A minibinder against a cupin mannose-6-phosphate isomerase

The target is a cupin-superfamily mannose-6-phosphate isomerase from Thiohalomonas denitrificans, or possibly one domain of it: MRTYTIMPENGFHVLGKSDRSEAATMVLEAGETTGGADNRHSGSDQWLYVLQGSGEATVGDASVGLTPGMLLLIEAGETHQVSASPDGPLQTLNFYAPPAY

The starting design is a helical minibinder of 77 residues: MTAYERLKLFIQRLMRRMGMRAHFRRKPEPGRKFRQAFKDLGGNNDVFRKELQELYEEFPGEPLFKRFVAKIMAYLN

Predicted structure:
């Protein structure tokens, strides 16, 4: 059994993984964005949970506003970009199946 | 090898795979070419994500280095 205390720090930080899944935190500073429009995880689903803050996610051609408590599934191979609001940082908890990092 | 030298080697490998030459000043910071290479990586980032996590773990006593690597990993998420 392994337990983790979620203490989000700026950037991307792997909390832990098994052969089948991986957990990480990601904090984007105000107005920051993940990589470009072709960004994707070729072999992993990504679950993204919004811990705090707000922002926007684009998955393929669809976009959604991110608010605390929201859970987003980005399936393997889907292009995506996540952005923090200019008003403050976006803090997320992320799971990958299988591990992506 | 220092944490900064290790990061520089990683960035040089990344730039070579994209057909670009990497040129660094004395201190190894992500520059415009480095950020552009990450923007151009698109849907083939998987190898670099795993290497970045290895790099993050390689120097446990280097908090500033780990902060830079964590920021790069966020760009690739």

The site combines target strand residues, including Phe12, His13, Val14 and Met26, with loops bearing Glu29, Glu32, the stretch from Gly35 to Ser42, and the terminal Tyr101. The binder's fourth helix presents Arg49, Gln53 and Tyr56 to this surface, and its fifth presents Ala70, Met73 and Ala74. Its last residue, Asn77, hydrogen-bonds to target His41, Gln46 and Tyr96. Every structure and every effect on binding described here comes from a predictive model, and none is measured.

The first trial changes Arg49 to Glu, Gln53 to Phe and Tyr56 to Arg, and predicted affinity falls sharply. In the starting design, Arg49 hydrogen-bonds to target Asn39, His41 and the backbone of Arg40, Gln53 rests against target Val14 and Tyr101, and Tyr56 engages target His13. The variant cannot be placed reliably on the target. Charge reversal at position 49 is a plausible cause, though the substitutions are not separated. The starting design remains the current lead.

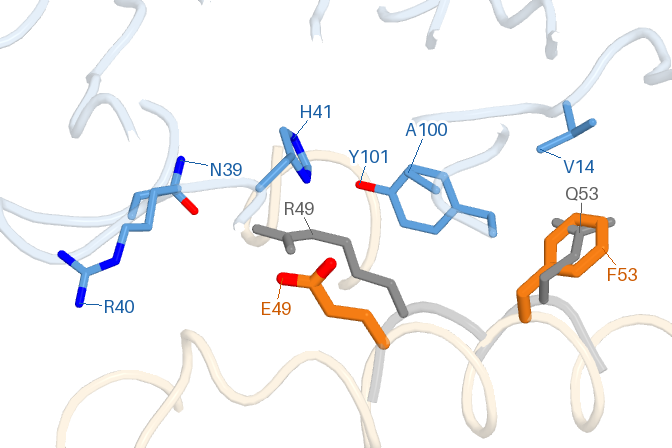
Arg49 to Glu and Gln53 to Phe near target Val14, Asn39, His41 and Tyr101, with old side chains gray, new ones orange and target residues blue. In every panel, a dashed line is a polar contact in that particular model; a bond that most other predictions lack is treated as absent in the text.

In the second trial, Gln53 to His is predicted to boost binding. Both side chains lie against target Val14 and Tyr101, and binder Ala74 now also meets target Phe12. A flat, rigid imidazole may fit between an aliphatic and an aromatic neighbor better than a flexible amide does. His53 is carried forward.

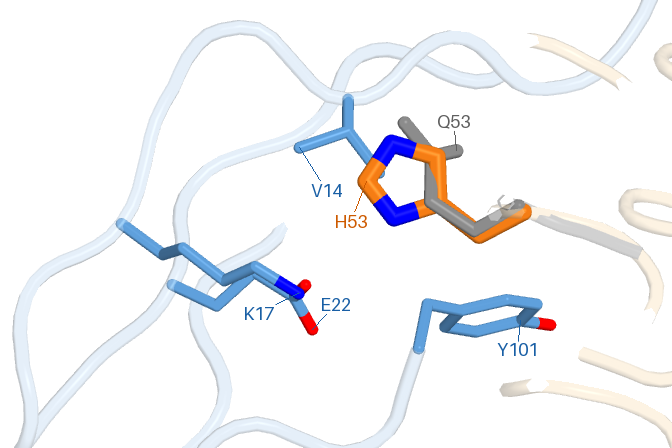
Gln53 to His beside target Val14, Lys17, Glu22 and Tyr101.

The third trial combines Ala3 to Ser, Glu54 to Lys and Lys66 to Gln, giving what is expected to be a much stronger binder. None of these positions has a lasting contact with the target, before or after. Elsewhere, binder Lys27 settles against target Glu29, Lys50 reaches target Ala100, and Arg49 gains hydrogen bonding to target His41, while Gly43 loses its backbone bond to target Asp38. The effect appears indirect and cannot be assigned to any one substitution. All three enter the current lead.

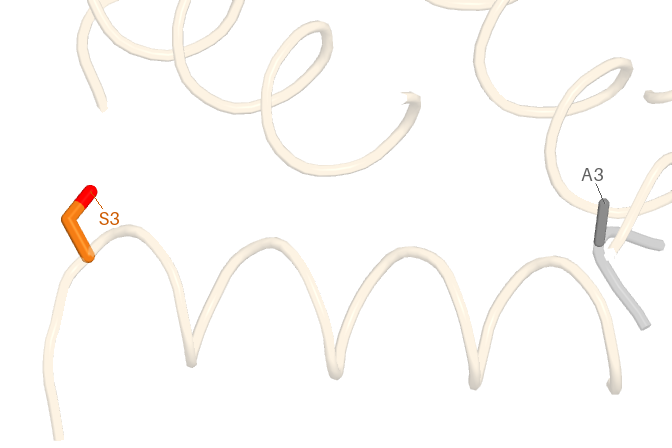
Ala3 to Ser, with the old binder laid onto the new pose and no target residue near enough to draw.

The fourth trial, Arg49 to Asp, is computed to be highly unfavorable. Arginine hydrogen-bonds along the target loop from Asn39 to His41 and lies against target His41 and Tyr101. With aspartate, no dependable bound arrangement emerges. A short carboxylate can neither span the same distance nor donate hydrogen bonds, which probably accounts for the result. Arg49 stays.

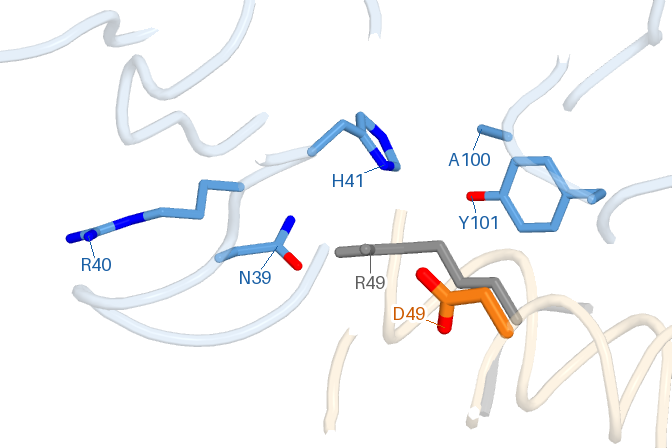
Arg49 to Asp among target Asn39, Arg40, His41 and Tyr101.

When the fifth trial changes Tyr56 to Ser, predicted affinity falls steeply. Tyrosine both leans on target His13 and hydrogen-bonds to it, whereas serine makes no persistent contact. Binder Lys27 also stops packing against target Glu29. Serine keeps a hydroxyl but apparently holds it too near the helix to serve in this design, and Tyr56 is retained.

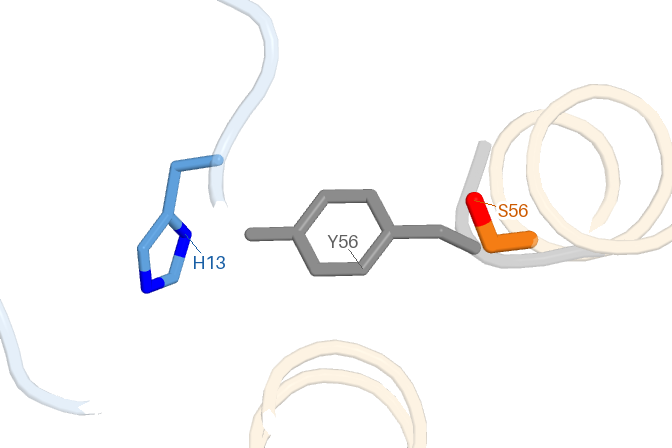
Tyr56 to Ser opposite target His13.

The sixth trial changes Lys27 to Ala, Ala70 to Ser and Ala74 to Lys, a set predicted to diminish binding. Binder position 27 gives up a salt bridge to target Glu29, and position 70 loses its packing against target Gly11 and His13. Lys74 makes new contacts, including a hydrogen bond to target Asn10 and a salt bridge to target Glu32, but leaves target Phe12. Meanwhile binder Lys71 loses its own bridge to that glutamate, Tyr56 its packing with target His13, and Asn77 its bond to target His41. The new contacts may simply come at the expense of old ones. The set is discarded.

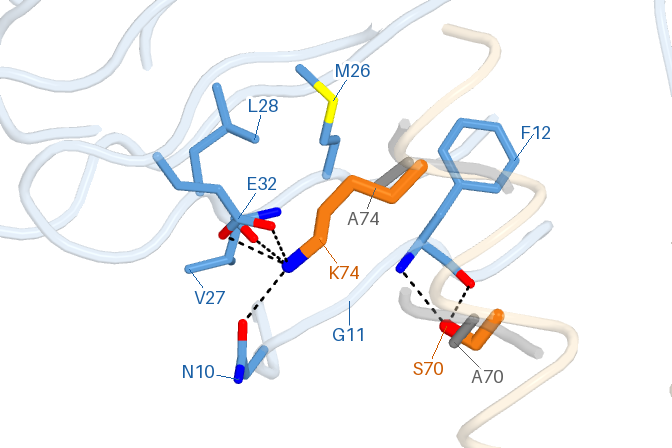
Ala74 to Lys and Ala70 to Ser near target Asn10, Gly11, Phe12, Met26 and Glu32.

The seventh trial returns His53 to Gln and is predicted to be deleterious. The target partners are still Val14 and Tyr101, so the contacts alone do not explain the difference. The result agrees with the second trial in suggesting that the ring fits this spot better, and histidine is kept.

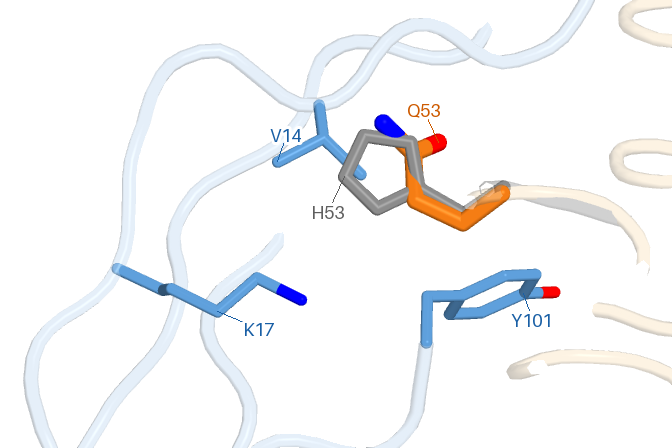
His53 to Gln beside target Val14, Lys17 and Tyr101.

Ala74 to Val, the eighth trial, yields what is expected to be a far weaker binder. Valine keeps alanine's contacts with target Gly11, Phe12 and Met26 and adds target Leu28. Its neighbors, however, are disturbed: binder Met73 loses a backbone bond to target Tyr101, Tyr75 comes away from target Thr34, and Asn77 trades a bond to target Gln46 for one to Tyr101. The branched side chain probably overfills a shallow space and displaces the end of the helix. Ala74 remains.

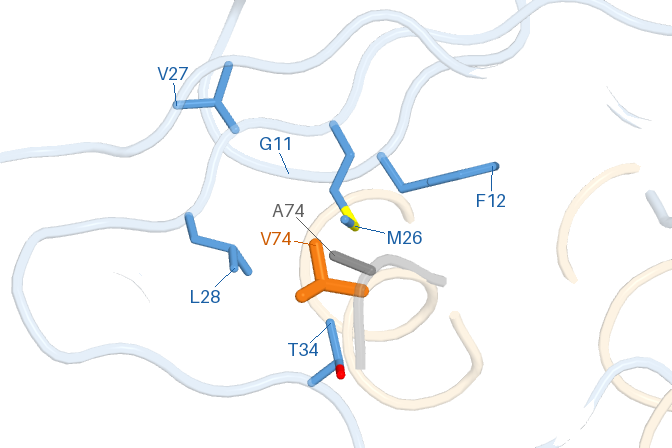
Ala74 to Val against target Gly11, Phe12, Met26 and Leu28.

In the ninth trial, Arg49 to Leu is predicted to diminish binding greatly. Leucine still touches target Tyr101 but makes none of arginine's hydrogen bonds. Nearby contacts rearrange, with binder Asp46 no longer packing against target Ser42, and the backbone bond to target Asn39 passing from binder Asn77 to Tyr75. Since an uncharged replacement also fares poorly, arginine's value seems to lie in its reach and its hydrogen-bond donors. The current lead is unchanged.

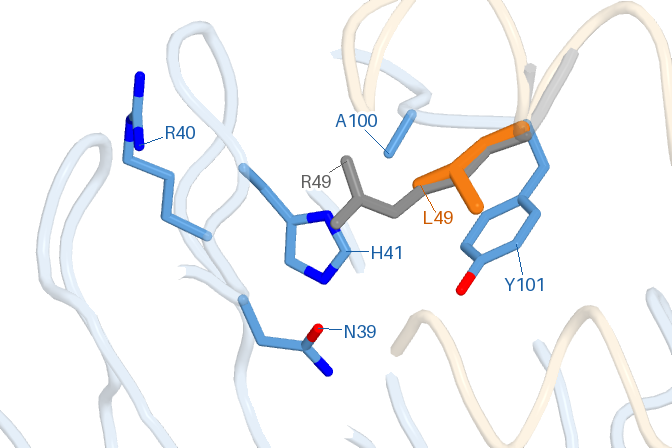
Arg49 to Leu among target Asn39, Arg40, His41 and Tyr101.

The tenth trial joins Glu51 to Ser, His53 to Gln and Met73 to Leu, and predicted affinity falls. Position 51 has no regular target partner in either form, and Gln53 keeps histidine's neighbors. Leu73 lies against target Phe12 and Tyr101 as methionine does, but the backbones of binder residues 73 and 77 lose their bonds to that tyrosine. Gln53 alone is already computed to be unfavorable in this lead, so it may explain part of the loss. None is adopted.

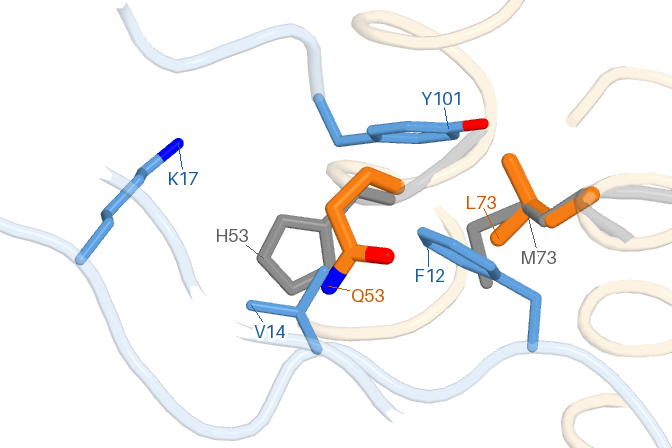
His53 to Gln and Met73 to Leu near target Phe12, Val14, Lys17 and Tyr101.

The eleventh trial, Met73 to Asp, is predicted to be severely deleterious. Methionine lays a nonpolar chain against the rings of target Phe12 and Tyr101, and the aspartate variant finds no convincing position on the target. Burying a carboxylate there would likely strip it of water with little compensation. Met73 stays.

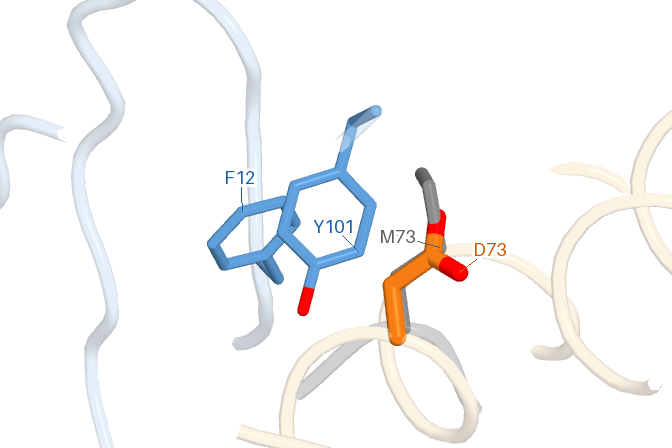
Met73 to Asp beside target Phe12 and Tyr101.

The twelfth trial tests Met73 to Leu alone, and it is computed to be unfavorable. Contact with target Phe12 and Tyr101 survives, but binder residues 73 and 77 again lose their backbone bonds to the tyrosine, although Asn77 forms other bonds to it and to target His41. Leucine's nonpolar character may be why it costs less than aspartate, while its branching may shift the binder's tail. The current lead keeps methionine.

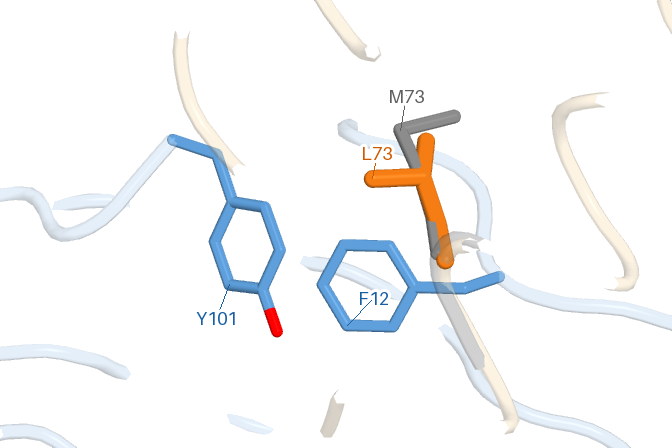
Met73 to Leu beside target Phe12 and Tyr101.

With Tyr75 to Leu, the design in the thirteenth trial is expected to be a weaker binder. The tyrosine covers target Thr34 and Gly35. Leucine preserves the backbone bond to that glycine and adds one to the threonine, but the packing disappears, as do binder backbone bonds to target Tyr101 and the bond from Asn77 to target Gln46. A broad ring probably suits this glycine-rich loop better, and Tyr75 is retained.

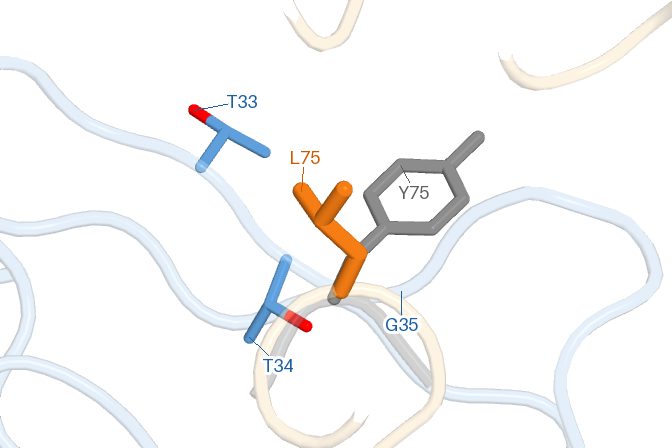
Tyr75 to Leu along target Thr33, Thr34 and Gly35.

The fourteenth trial changes binder Leu41 to Ala, and predicted affinity rises markedly. This position, in the third helix, has no sustained contact with the target in either form. Elsewhere, binder Arg6 gains a salt bridge to target Asp38 and the backbone of Leu76 bonds to target Asn39, while Lys27 ceases to pack against target Glu29. The smaller side chain may let the helices settle differently against the site. Ala41 joins the current lead.

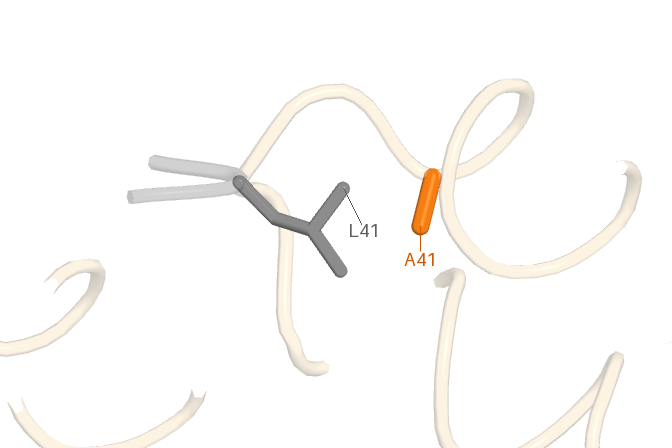
Leu41 to Ala, with the old binder laid onto the new pose and no target residue near enough to draw.

The fifteenth trial brings together His53 to Gln, Gln66 to Arg and Ala70 to Ser, and is predicted to be neutral. His53 now hydrogen-bonds to target Lys17, a bond that glutamine lacks. Ser70 keeps the backbone bond to target Phe12 without the packing against Gly11, Arg66 finds no steady partner, and binder Leu76 loses its bond to target Asn39. Either this lead tolerates Gln53 better or another substitution offsets it. The set is not taken up.

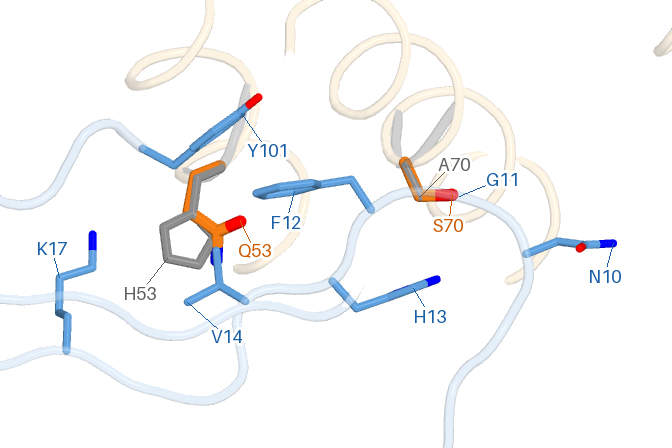
His53 to Gln and Ala70 to Ser near target Gly11, Phe12, Val14, Lys17 and Tyr101.

The sixteenth trial applies Met73 to Leu to the current lead, and predicted affinity is about the same. Leucine again meets target Phe12 and Tyr101, and the backbone bonds to that tyrosine are again lost, while binder Ala70 gains contact with target His13. The contacts do not clearly explain why the earlier penalty is absent, but the design carrying Ala41 appears more accommodating. Methionine remains.

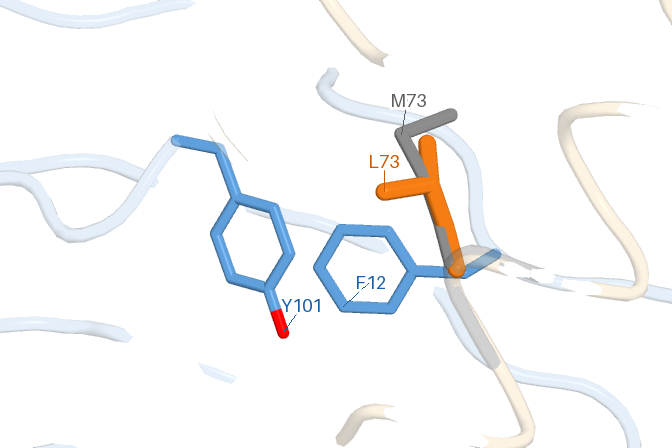
Met73 to Leu next to target Phe12 and Tyr101.

Lys71 to Thr, in the seventeenth trial, is computed to make little difference. Lysine forms salt bridges with target Glu29 and Glu32, whereas threonine only grazes target Gly11. Charge pairs on a protein's surface compete with water and often yield little net energy, which may be the case here. The current lead stands.

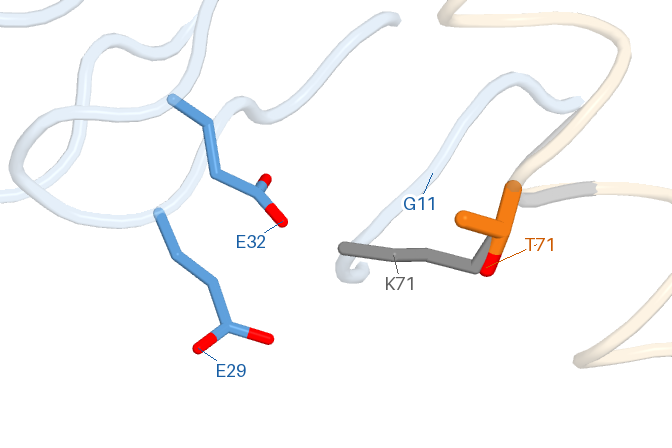
Lys71 to Thr near target Gly11, Glu29 and Glu32.

In the eighteenth trial, Tyr56 to Thr is predicted to be neutral. Threonine loses both the packing and the hydrogen bond with target His13, just as serine does, while binder His53 gains a bond to the backbone of target Tyr101. That bond, the presence of Ala41 or threonine's extra methyl group might account for the contrast with serine, and the trials do not distinguish among them. Tyr56 is kept.

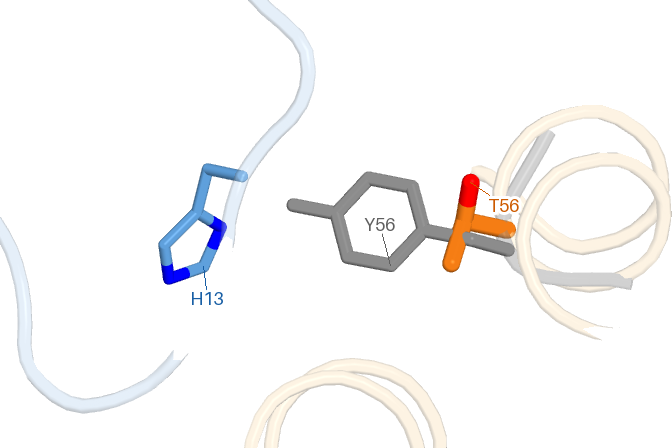
Tyr56 to Thr opposite target His13.

The nineteenth trial changes Ala70 to Met, which is predicted to diminish binding. The backbone bond to target Phe12 persists, but packing moves from target Gly11 to Phe12 and His13, and binder His53 gains a bond to the target Tyr101 backbone. These contacts offer no obvious cause, though a long side chain may be awkward where the two backbones approach so closely. Ala70 stays.

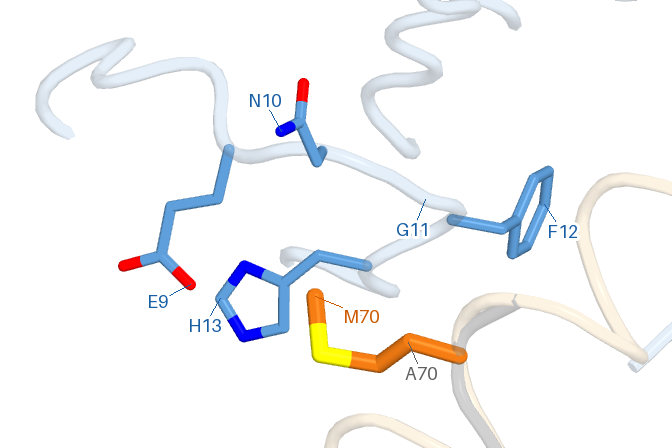
Ala70 to Met along target Asn10, Gly11, Phe12 and His13.

The best design overall is that of the fourteenth trial, which is expected to be a much stronger binder than the starting design. It carries Ala3 to Ser, Leu41 to Ala, Gln53 to His, Glu54 to Lys and Lys66 to Gln: MTSYERLKLFIQRLMRRMGMRAHFRRKPEPGRKFRQAFKDAGGNNDVFRKELHKLYEEFPGEPLFQRFVAKIMAYLN

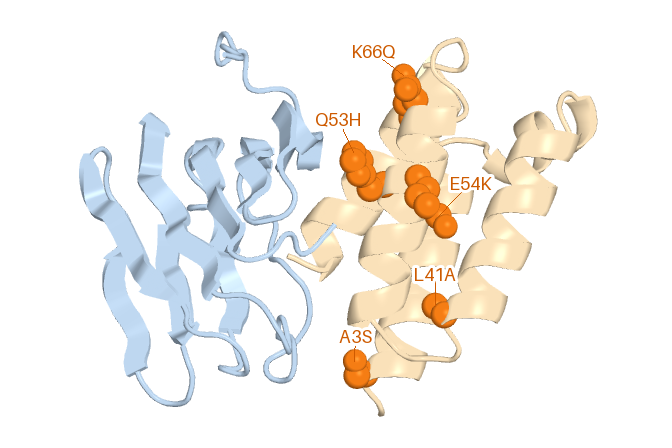
The final complex, with the target pale blue, the binder pale orange and side chains that differ from the start as orange spheres.

The predictions favor a binder that covers target Phe12 and Tyr101 while hydrogen-bonding to the target loop from Asp38 to Ser42. On the binder, they call for arginine at 49, histidine at 53, a nonpolar chain such as methionine at 73 and tyrosine at 75. Small residues suit positions 70 and 74, where the helix runs close to the target. Binder Asp46, Lys50 and Asn77 also form part of the modelled interface, though no trial varies them. The salt bridges of Lys71 appear dispensable, and once Ala41 is present, threonine at 56 or leucine at 73 is tolerated.

The predictions disfavor acidic residues at 49 and 73, a purely nonpolar replacement for Arg49, serine at 56 in the one setting tested, and added bulk at 70 or 74, even when it brings new contacts. The largest predicted gains come from positions with no steady contact with the target, which suggests keeping the central interface residues while varying the scaffold that holds them in place.